Client: How does an antibody grip a loop-rich site that mixes greasy methionine and tyrosine side chains with charged arginines and a glutamate? The target is a DUF3718 domain-containing protein from Sphingomonadales.

Target sequence: MNQLIVASLALILTAGSAAAHPQAAKACDLTVNFGSYAMGIDRPTFTKVEQLLARDRGVARSDQQRWGREGEVTICVDTKRRADTTRLYSRIRALFPRKPRGPLTVETASGAKFQSPRSLPHG

Starting Fv: VH: EVQLVQSGAEVKKPGSSVKVSCKASGGIFLDYLFSWVRQAPGQGLEWMGVIVPKYDVANYAQKFQGRVTITADESTSTAYMELSSLRSEDTAVYYCARGSISSSSHVLEYWGQGTLVTVSS VL: NFMLTQPHSVSESPGKTVTISCTRSSGSIGDSPVQWYQQRPGSAPTTVIYENNKRPSGVPDRFSGSIDSSSNSASLTISGLKTEDEADYYCQSFDINTGYLVFGGGTKLTVL

Here is the predicted structure of the unmutated complex.
Amino acid sequence: MNQLIVASLALILTAGSAAAHPQAAKACDLTVNFGSYAMGIDRPTFTKVEQLLARDRGVARSDQQRWGREGEVTICVDTKRRADTTRLYSRIRALFPRKPRGPLTVETASGAKFQSPRSLPHG
Amino acid sequence: EVQLVQSGAEVKKPGSSVKVSCKASGGIFLDYLFSWVRQAPGQGLEWMGVIVPKYDVANYAQKFQGRVTITADESTSTAYMELSSLRSEDTAVYYCARGSISSSSHVLEYWGQGTLVTVSS
Amino acid sequence: NFMLTQPHSVSESPGKTVTISCTRSSGSIGDSPVQWYQQRPGSAPTTVIYENNKRPSGVPDRFSGSIDSSSNSASLTISGLKTEDEADYYCQSFDINTGYLVFGGGTKLTVL
Repeated sequence: MNQLIVASLALILTAGSAAAHPQAAKACDLTVNFGSYAMGIDRPTFTKVEQLLARDRGVARSDQQRWGREGEVTICVDTKRRADTTRLYSRIRALFPRKPRGPLTVETASGAKFQSPRSLPHG
Repeated sequence: EVQLVQSGAEVKKPGSSVKVSCKASGGIFLDYLFSWVRQAPGQGLEWMGVIVPKYDVANYAQKFQGRVTITADESTSTAYMELSSLRSEDTAVYYCARGSISSSSHVLEYWGQGTLVTVSS
Repeated sequence: NFMLTQPHSVSESPGKTVTISCTRSSGSIGDSPVQWYQQRPGSAPTTVIYENNKRPSGVPDRFSGSIDSSSNSASLTISGLKTEDEADYYCQSFDINTGYLVFGGGTKLTVL
């Protein structure tokens, strides 16, 4: 409920008008989200994810979108093959510490999702 | 009504550690973040790091990474800063300062009185 | 990482106006709000401007703040200078790339 926005995808509905419908925007194969606890994002983890994505040959495209005032950023990744998405999801998930400096989420277009931390220390 | 009261001055030897406390009153402790800022004699303000007690997370300036630990204890409404492997250049006044976790400005609205730490052989 | 550069000192006579600059070395001054702190000798800093141009309660309206994108800087302006304004002044911003607070080097204001 009060977790970071996981999906940055704008759904473009193709219903409704008598004329042309907008095409749905292509979803990211993999989305990595870096939020803030009021003091910026987990920069060490962000750097590790950037390096992983830069070196992995299964990455077709990687784009970053800032969305907050504390360096909050979403990385949208398109992969060359479906197997690359599954493998990259696992590799990125493995980089997430249990107690990150800001909330972290990795999600695939197929619906696999992992967040760190899994629960906040205070309510 | 808002107060940040810090522990007293300390004289330390090189290679030792110091832990400074900052007891906060006024408002709800978990609504705030606490930064530590130091000032060497005749010098400017230097940010060391921050704790956000609500989320139990800290962020440290690169210069202090590995030597500084900032913590908080909600039950006593107290923030702490511990600096290890002290050197003579760590001689400074150490301030705690409070901001709001709901503010995006990152202003340090209230400051403690400062704690002089002197590192000499 | 960026730096905030301030003049080392400024001076002006009572009743006059002074402006203290705070220039950001990289990225845009507008990327994060700028705060200004006043520090008198032997005392902790206190906030005189936050969020570029806002005054906390109790700060006189002769203190004002602004930002200027063309020079990539913030300014603190103090009109009607009083001897009690003699202090060190620091600008501060937030670096969104590191999550660090960044302070300017400070400016000593002398009121002659």

Consultant: It has to cover nonpolar surface without leaving buried polar groups unpaired. All structures and binding changes here are computed, and none is confirmed by measurement. Numbering is sequential along each chain; antibody residues carry VH or VL, and unprefixed residues are the target's. The template is the best design so far.

Client: VL F94, in CDR-L3, rests against target M39 and E70. What does VL F94I do to complex formation?

Consultant: It is predicted to be strongly disfavoured. No reliable bound arrangement emerges, so I can only infer that branched isoleucine cannot replace the broad aromatic ring.

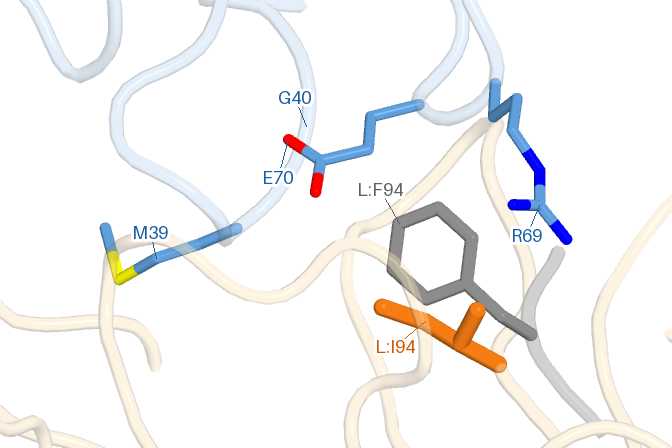
VL F94I near target M39 and E70, with the old side chain gray, the new one orange and target residues blue. Here and below, any dashes link polar atoms that lie close in one sampled model; the text follows the consensus of the predictions, so the two can differ.

Client: VH A58, in CDR-H2, only grazes M39. Is binding lower or higher after VH A58R?

Consultant: Essentially the same, by prediction. Arginine merely brushes M39 and R101, probably too peripheral for its charge to matter. The template stays.

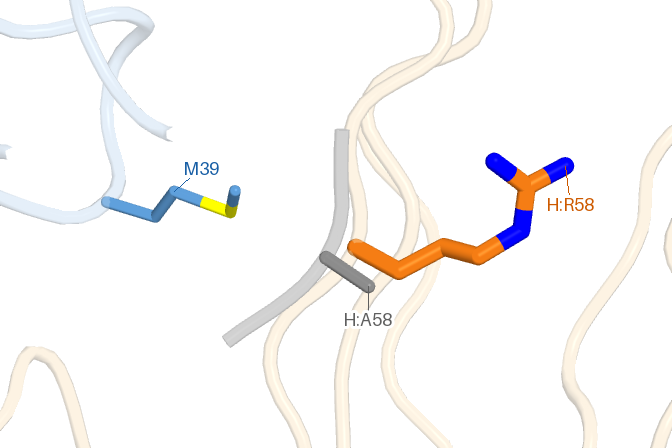
VH A58R beside target M39.

Client: VH P53 makes a backbone hydrogen bond to H122, and VH K54 skims P121 and H122. Is VH P53Y+K54Y a worse binder than the template?

Consultant: No, it is predicted to bind about equally, and is not kept. VH Y53 lies against H122, perhaps offsetting the lost hydrogen bond, while VH Y54 hardly reaches L120 and P121.

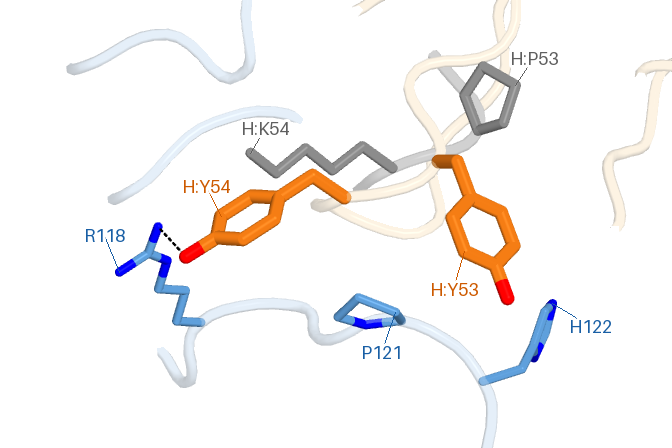
VH P53Y+K54Y near target P121 and H122.

Client: Back at the ring against M39 and E70, how does VL F94E affect complex formation?

Consultant: It is predicted to be strongly disfavoured, again without a dependable pose. Glutamate might repel E70, but uncharged isoleucine also fares badly, so losing the ring is the likelier shared cause.

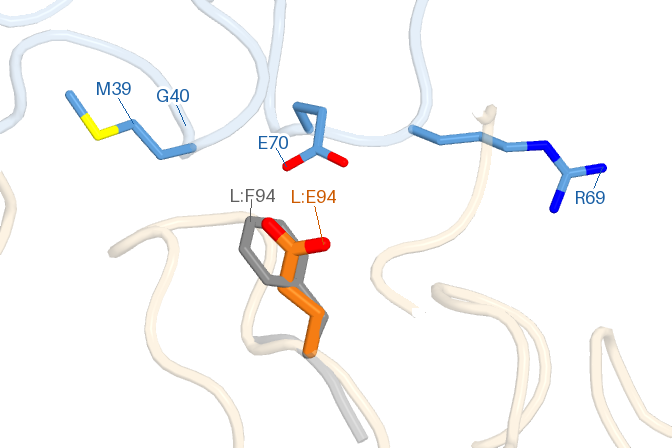
VL F94E near target M39 and E70.

Client: VH S104, in CDR-H3, leans on R69. Is binding lower or higher with VH S104G?

Consultant: Higher, the prediction says, and this becomes the template. Glycine only brushes R69 and E70, but neighbouring VH S103 gains a backbone hydrogen bond to R69. Glycine's flexibility may let the loop turn toward that arginine.

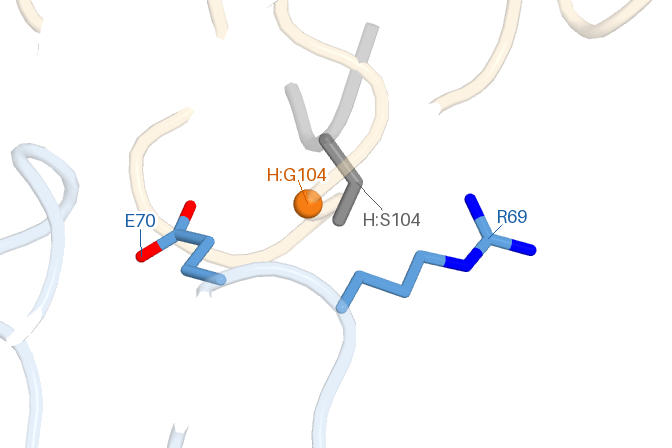
VH S104G beside target R69 and E70.

Client: VH K54 grazes H122, and VL N97 hydrogen-bonds to R43. Does VH K54L + VL N97W make a worse binder?

Consultant: No, predicted binding is about level, so the template stands. Tryptophan lies against R43, plausibly trading a hydrogen bond for comparable packing. Leucine scarcely meets P121 and H122.

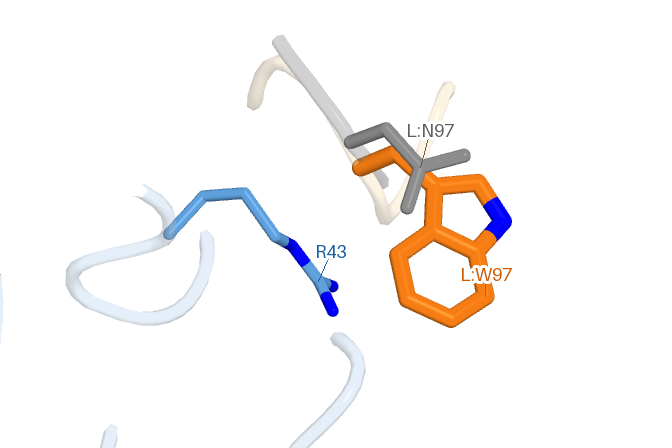
VL N97W beside target R43.

Client: VH Y55 sits against Y37 and L120, while VH S102 has no lasting contact. What is expected of complex formation with VH Y55I+S102I?

Consultant: It is predicted to be strongly disfavoured. VH I55 keeps Y37 but loses L120, and VH I102 stays unengaged. VH V57 also loses Y37, although VH H106 gains A38. The missing tyrosine ring is my suspect, but the pair does not isolate it.

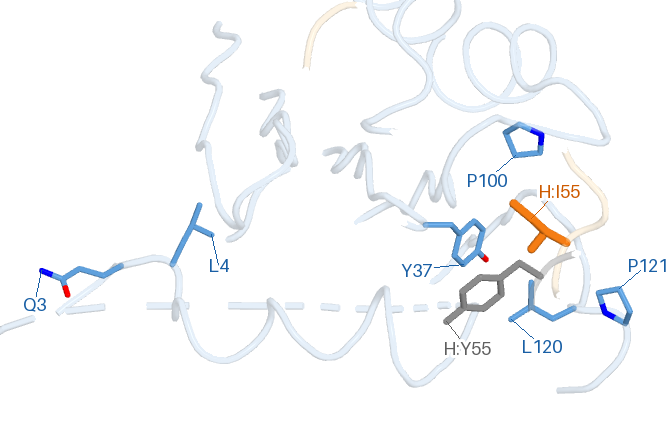
VH Y55I near target Y37, L120 and P121.

Client: VH P53 bonds through its backbone to H122, VH K54 grazes that residue, and VH D56 rests on P121. Is binding lower or higher after VH P53G+K54A+D56R?

Consultant: Lower, as modelled. Neither VH G53 nor VH R56 holds a steady contact, and VH A54 only skims L120 and P121. VH V52 gains A38, but VH V57 loses Y37. Removing proline's rigidity while reversing a charge may unsettle CDR-H2.

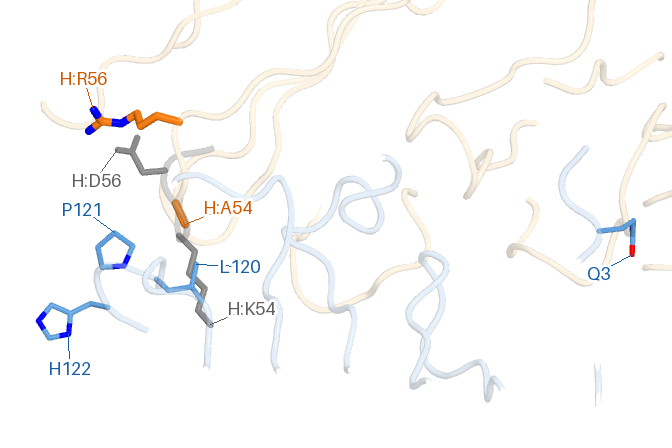
VH K54A+D56R near target L120, P121 and H122.

Client: VL F94 contacts M39 and E70, VL I96 contacts E70 and G71, and VL T98 has no stable partner. Is VL F94V+I96H+T98W a worse binder?

Consultant: Yes, it is predicted to bind far worse. VL H96 keeps those contacts and hydrogen-bonds to the R69 backbone, while VL W98 and VL N97 settle against R43. However, VL V94 disengages, and VH H106 loses its hydrogen bond to E70. That fits the earlier hints that the phenylalanine ring is hard to replace.

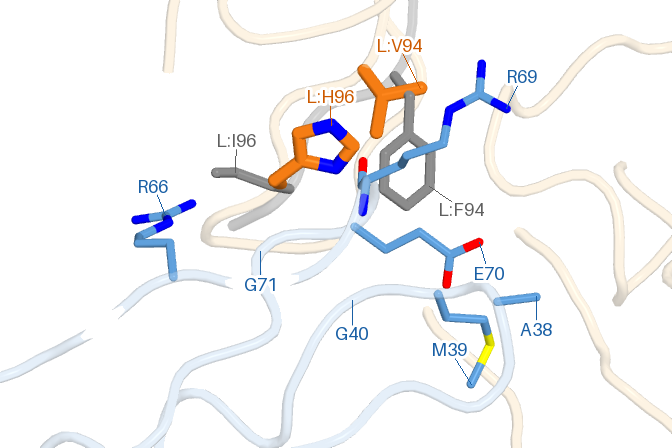
VL F94V+I96H near target M39, R69, E70 and G71.

Client: VH V52 presses on M39, and VH K54 just reaches H122. What does VH V52A+K54E do to complex formation?

Consultant: It is predicted to leave it about unchanged, and is not adopted. Alanine grazes Y37 and M39, and glutamate skims L120 through H122. VH V57 trades M39 for R101, VH L33 gains A38, and VL E51 loses its salt bridge to R69. Gains and losses may cancel.

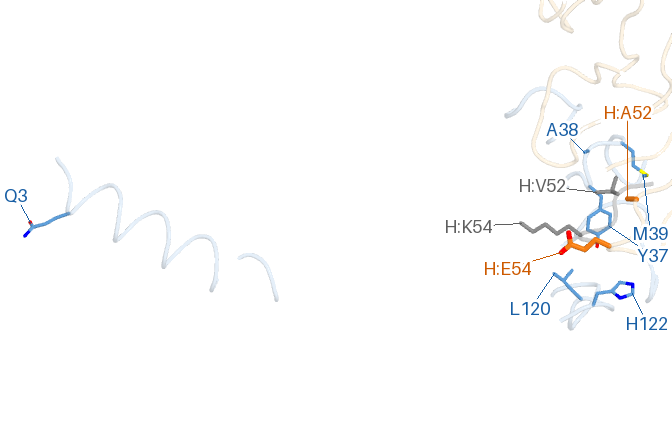
VH V52A+K54E near target Y37, M39, L120 and H122.

Client: VH G99 has no steady contact, VH S103 bonds through its backbone to R69, and VL G99 grazes M39. Is binding lower or higher after VH G99R+S103E + VL G99N?

Consultant: It is predicted to be higher, and all three mutations enter the template. VH R99 hydrogen-bonds to the A38 backbone and forms a salt bridge with E70. VL N99 fits against M39 and G40 and hydrogen-bonds to the I41 backbone. VH L33 gains A38, whereas VH E103 only brushes E70, and the backbone bonds to R69 and H122 disappear. Filling two glycine gaps with polar partners probably outweighs those losses, though no single mutation can take the credit.

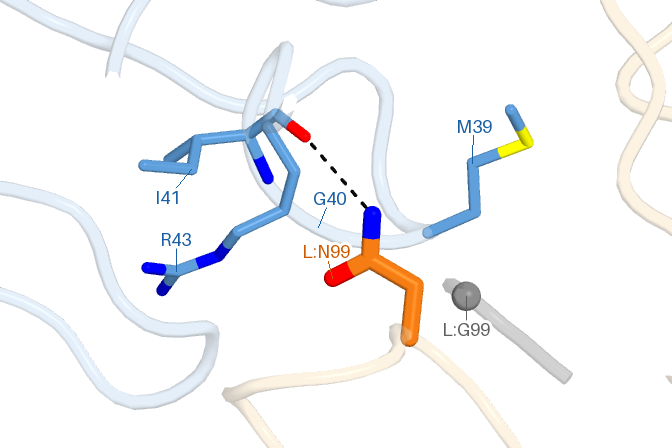
VL G99N beside target M39, G40 and I41.

Client: VH R99 now holds A38 and E70, and VL P33 skims R69. VL I96 touches E70 and G71 and makes a backbone hydrogen bond to R43. Is VH R99L + VL P33Y+I96G a worse binder?

Consultant: Yes, it is expected to bind worse. VH L99 makes no lasting contact, VL G96 keeps only the R43 bond, and the salt bridge from VL E51 to R69 goes. VL Y33 settles on R69, VH V57 reaches R101, and VH H106 bonds to the A38 backbone, apparently too little to replace the lost charge pairing and packing.

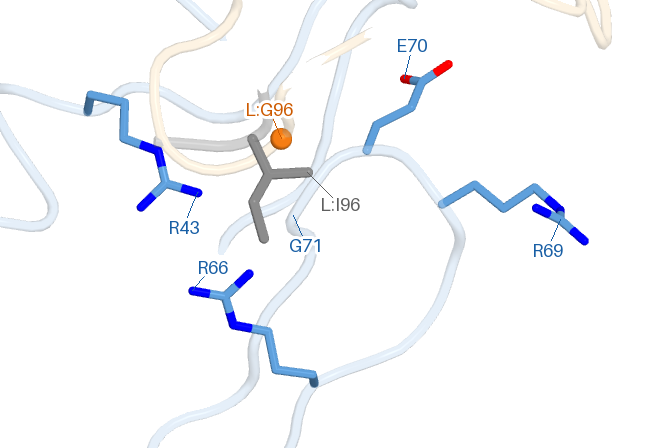
VL I96G near target R43, E70 and G71.

Client: VH V52 rests on M39, and VH I101 on A38. How does complex formation respond to VH V52A+I101F?

Consultant: It is predicted to be favoured, making this the template. VH F101 spans Y37 and A38, while VH A52 lightly touches Y37 and M39. VH L33 picks up M39 as VH V57 and VH N59 release it, and VH V57 gains R101. The earlier pair containing VH V52A is neutral, which suggests the new ring helps, but that comparison involves a different template.

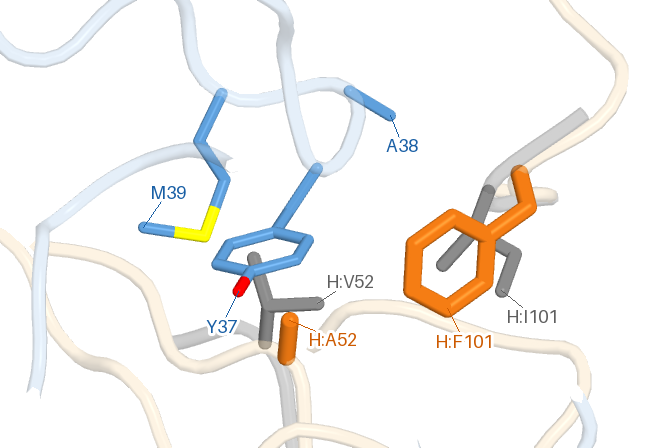
VH V52A+I101F near target Y37, A38 and M39.

Client: VH F101 covers Y37 and A38, VH H106 touches and hydrogen-bonds to E70, and VL N99 engages G40 and the I41 backbone. Is binding lower or higher after VH F101V+H106V + VL N99S?

Consultant: Far lower, by prediction. VH V101 retains only A38, VH V106 hardly reaches E70, and VL S99 skims M39 through I41 without the hydrogen bond. The smaller side chains seem to fall short, though their separate costs are unknown.

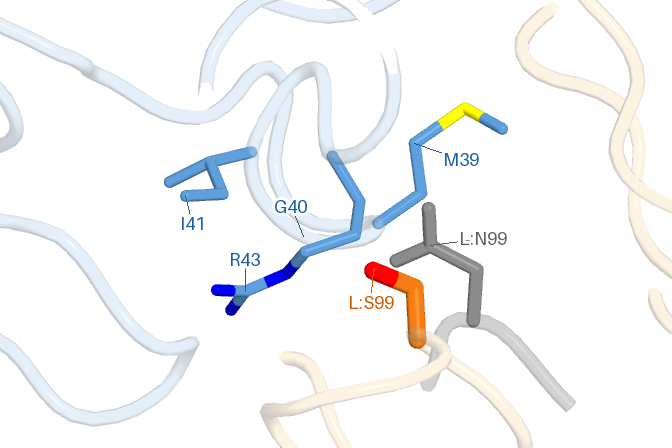
VL N99S beside target M39, G40 and I41.

Client: Which design is best overall?

Consultant: The one carrying VH V52A+G99R+I101F+S103E+S104G + VL G99N. It is predicted to bind far better than the starting Fv, with moderate confidence in the modelled interface.

Its sequence: VH: EVQLVQSGAEVKKPGSSVKVSCKASGGIFLDYLFSWVRQAPGQGLEWMGVIAPKYDVANYAQKFQGRVTITADESTSTAYMELSSLRSEDTAVYYCARRSFSEGSHVLEYWGQGTLVTVSS VL: NFMLTQPHSVSESPGKTVTISCTRSSGSIGDSPVQWYQQRPGSAPTTVIYENNKRPSGVPDRFSGSIDSSSNSASLTISGLKTEDEADYYCQSFDINTNYLVFGGGTKLTVL

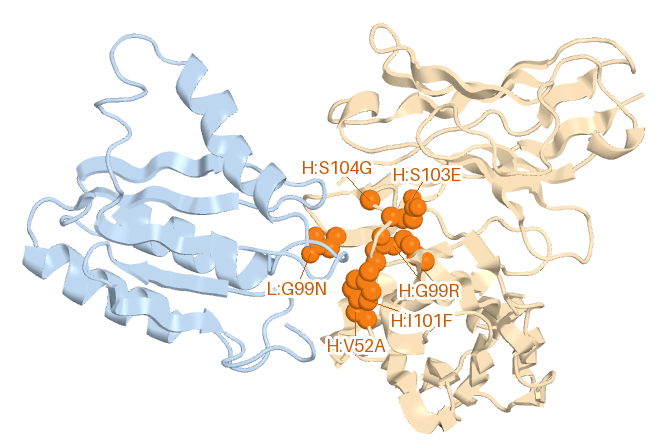
The whole final complex, with the target pale blue, the binder pale orange and side chains that differ from the start as orange spheres.

Client: So what does this target want from a binder?

Consultant: The predictions favour nonpolar cover over Y37, A38 and M39: aromatic rings at VH 55 and VH 101, supported by VH L33, VH V50 and VH V57. They also favour hydrogen-bond donors that reach the target backbone, with VH R99 at A38 and VL N99 at I41, and a flexible glycine at VH 104. In the final model, VH H106 hydrogen-bonds to E70, VL E51 and VH D56 form salt bridges with R69 and K99 respectively, and VL I96 covers E70 and G71 while its backbone bonds to R43.

Keep VL F94: although it is not among the final model's main contacts, every design replacing it is predicted to bind far worse. VH 54 and VH 58 appear tolerant but offer little. Avoid trading interface rings for small branched side chains, or stripping several polar contacts for packing elsewhere.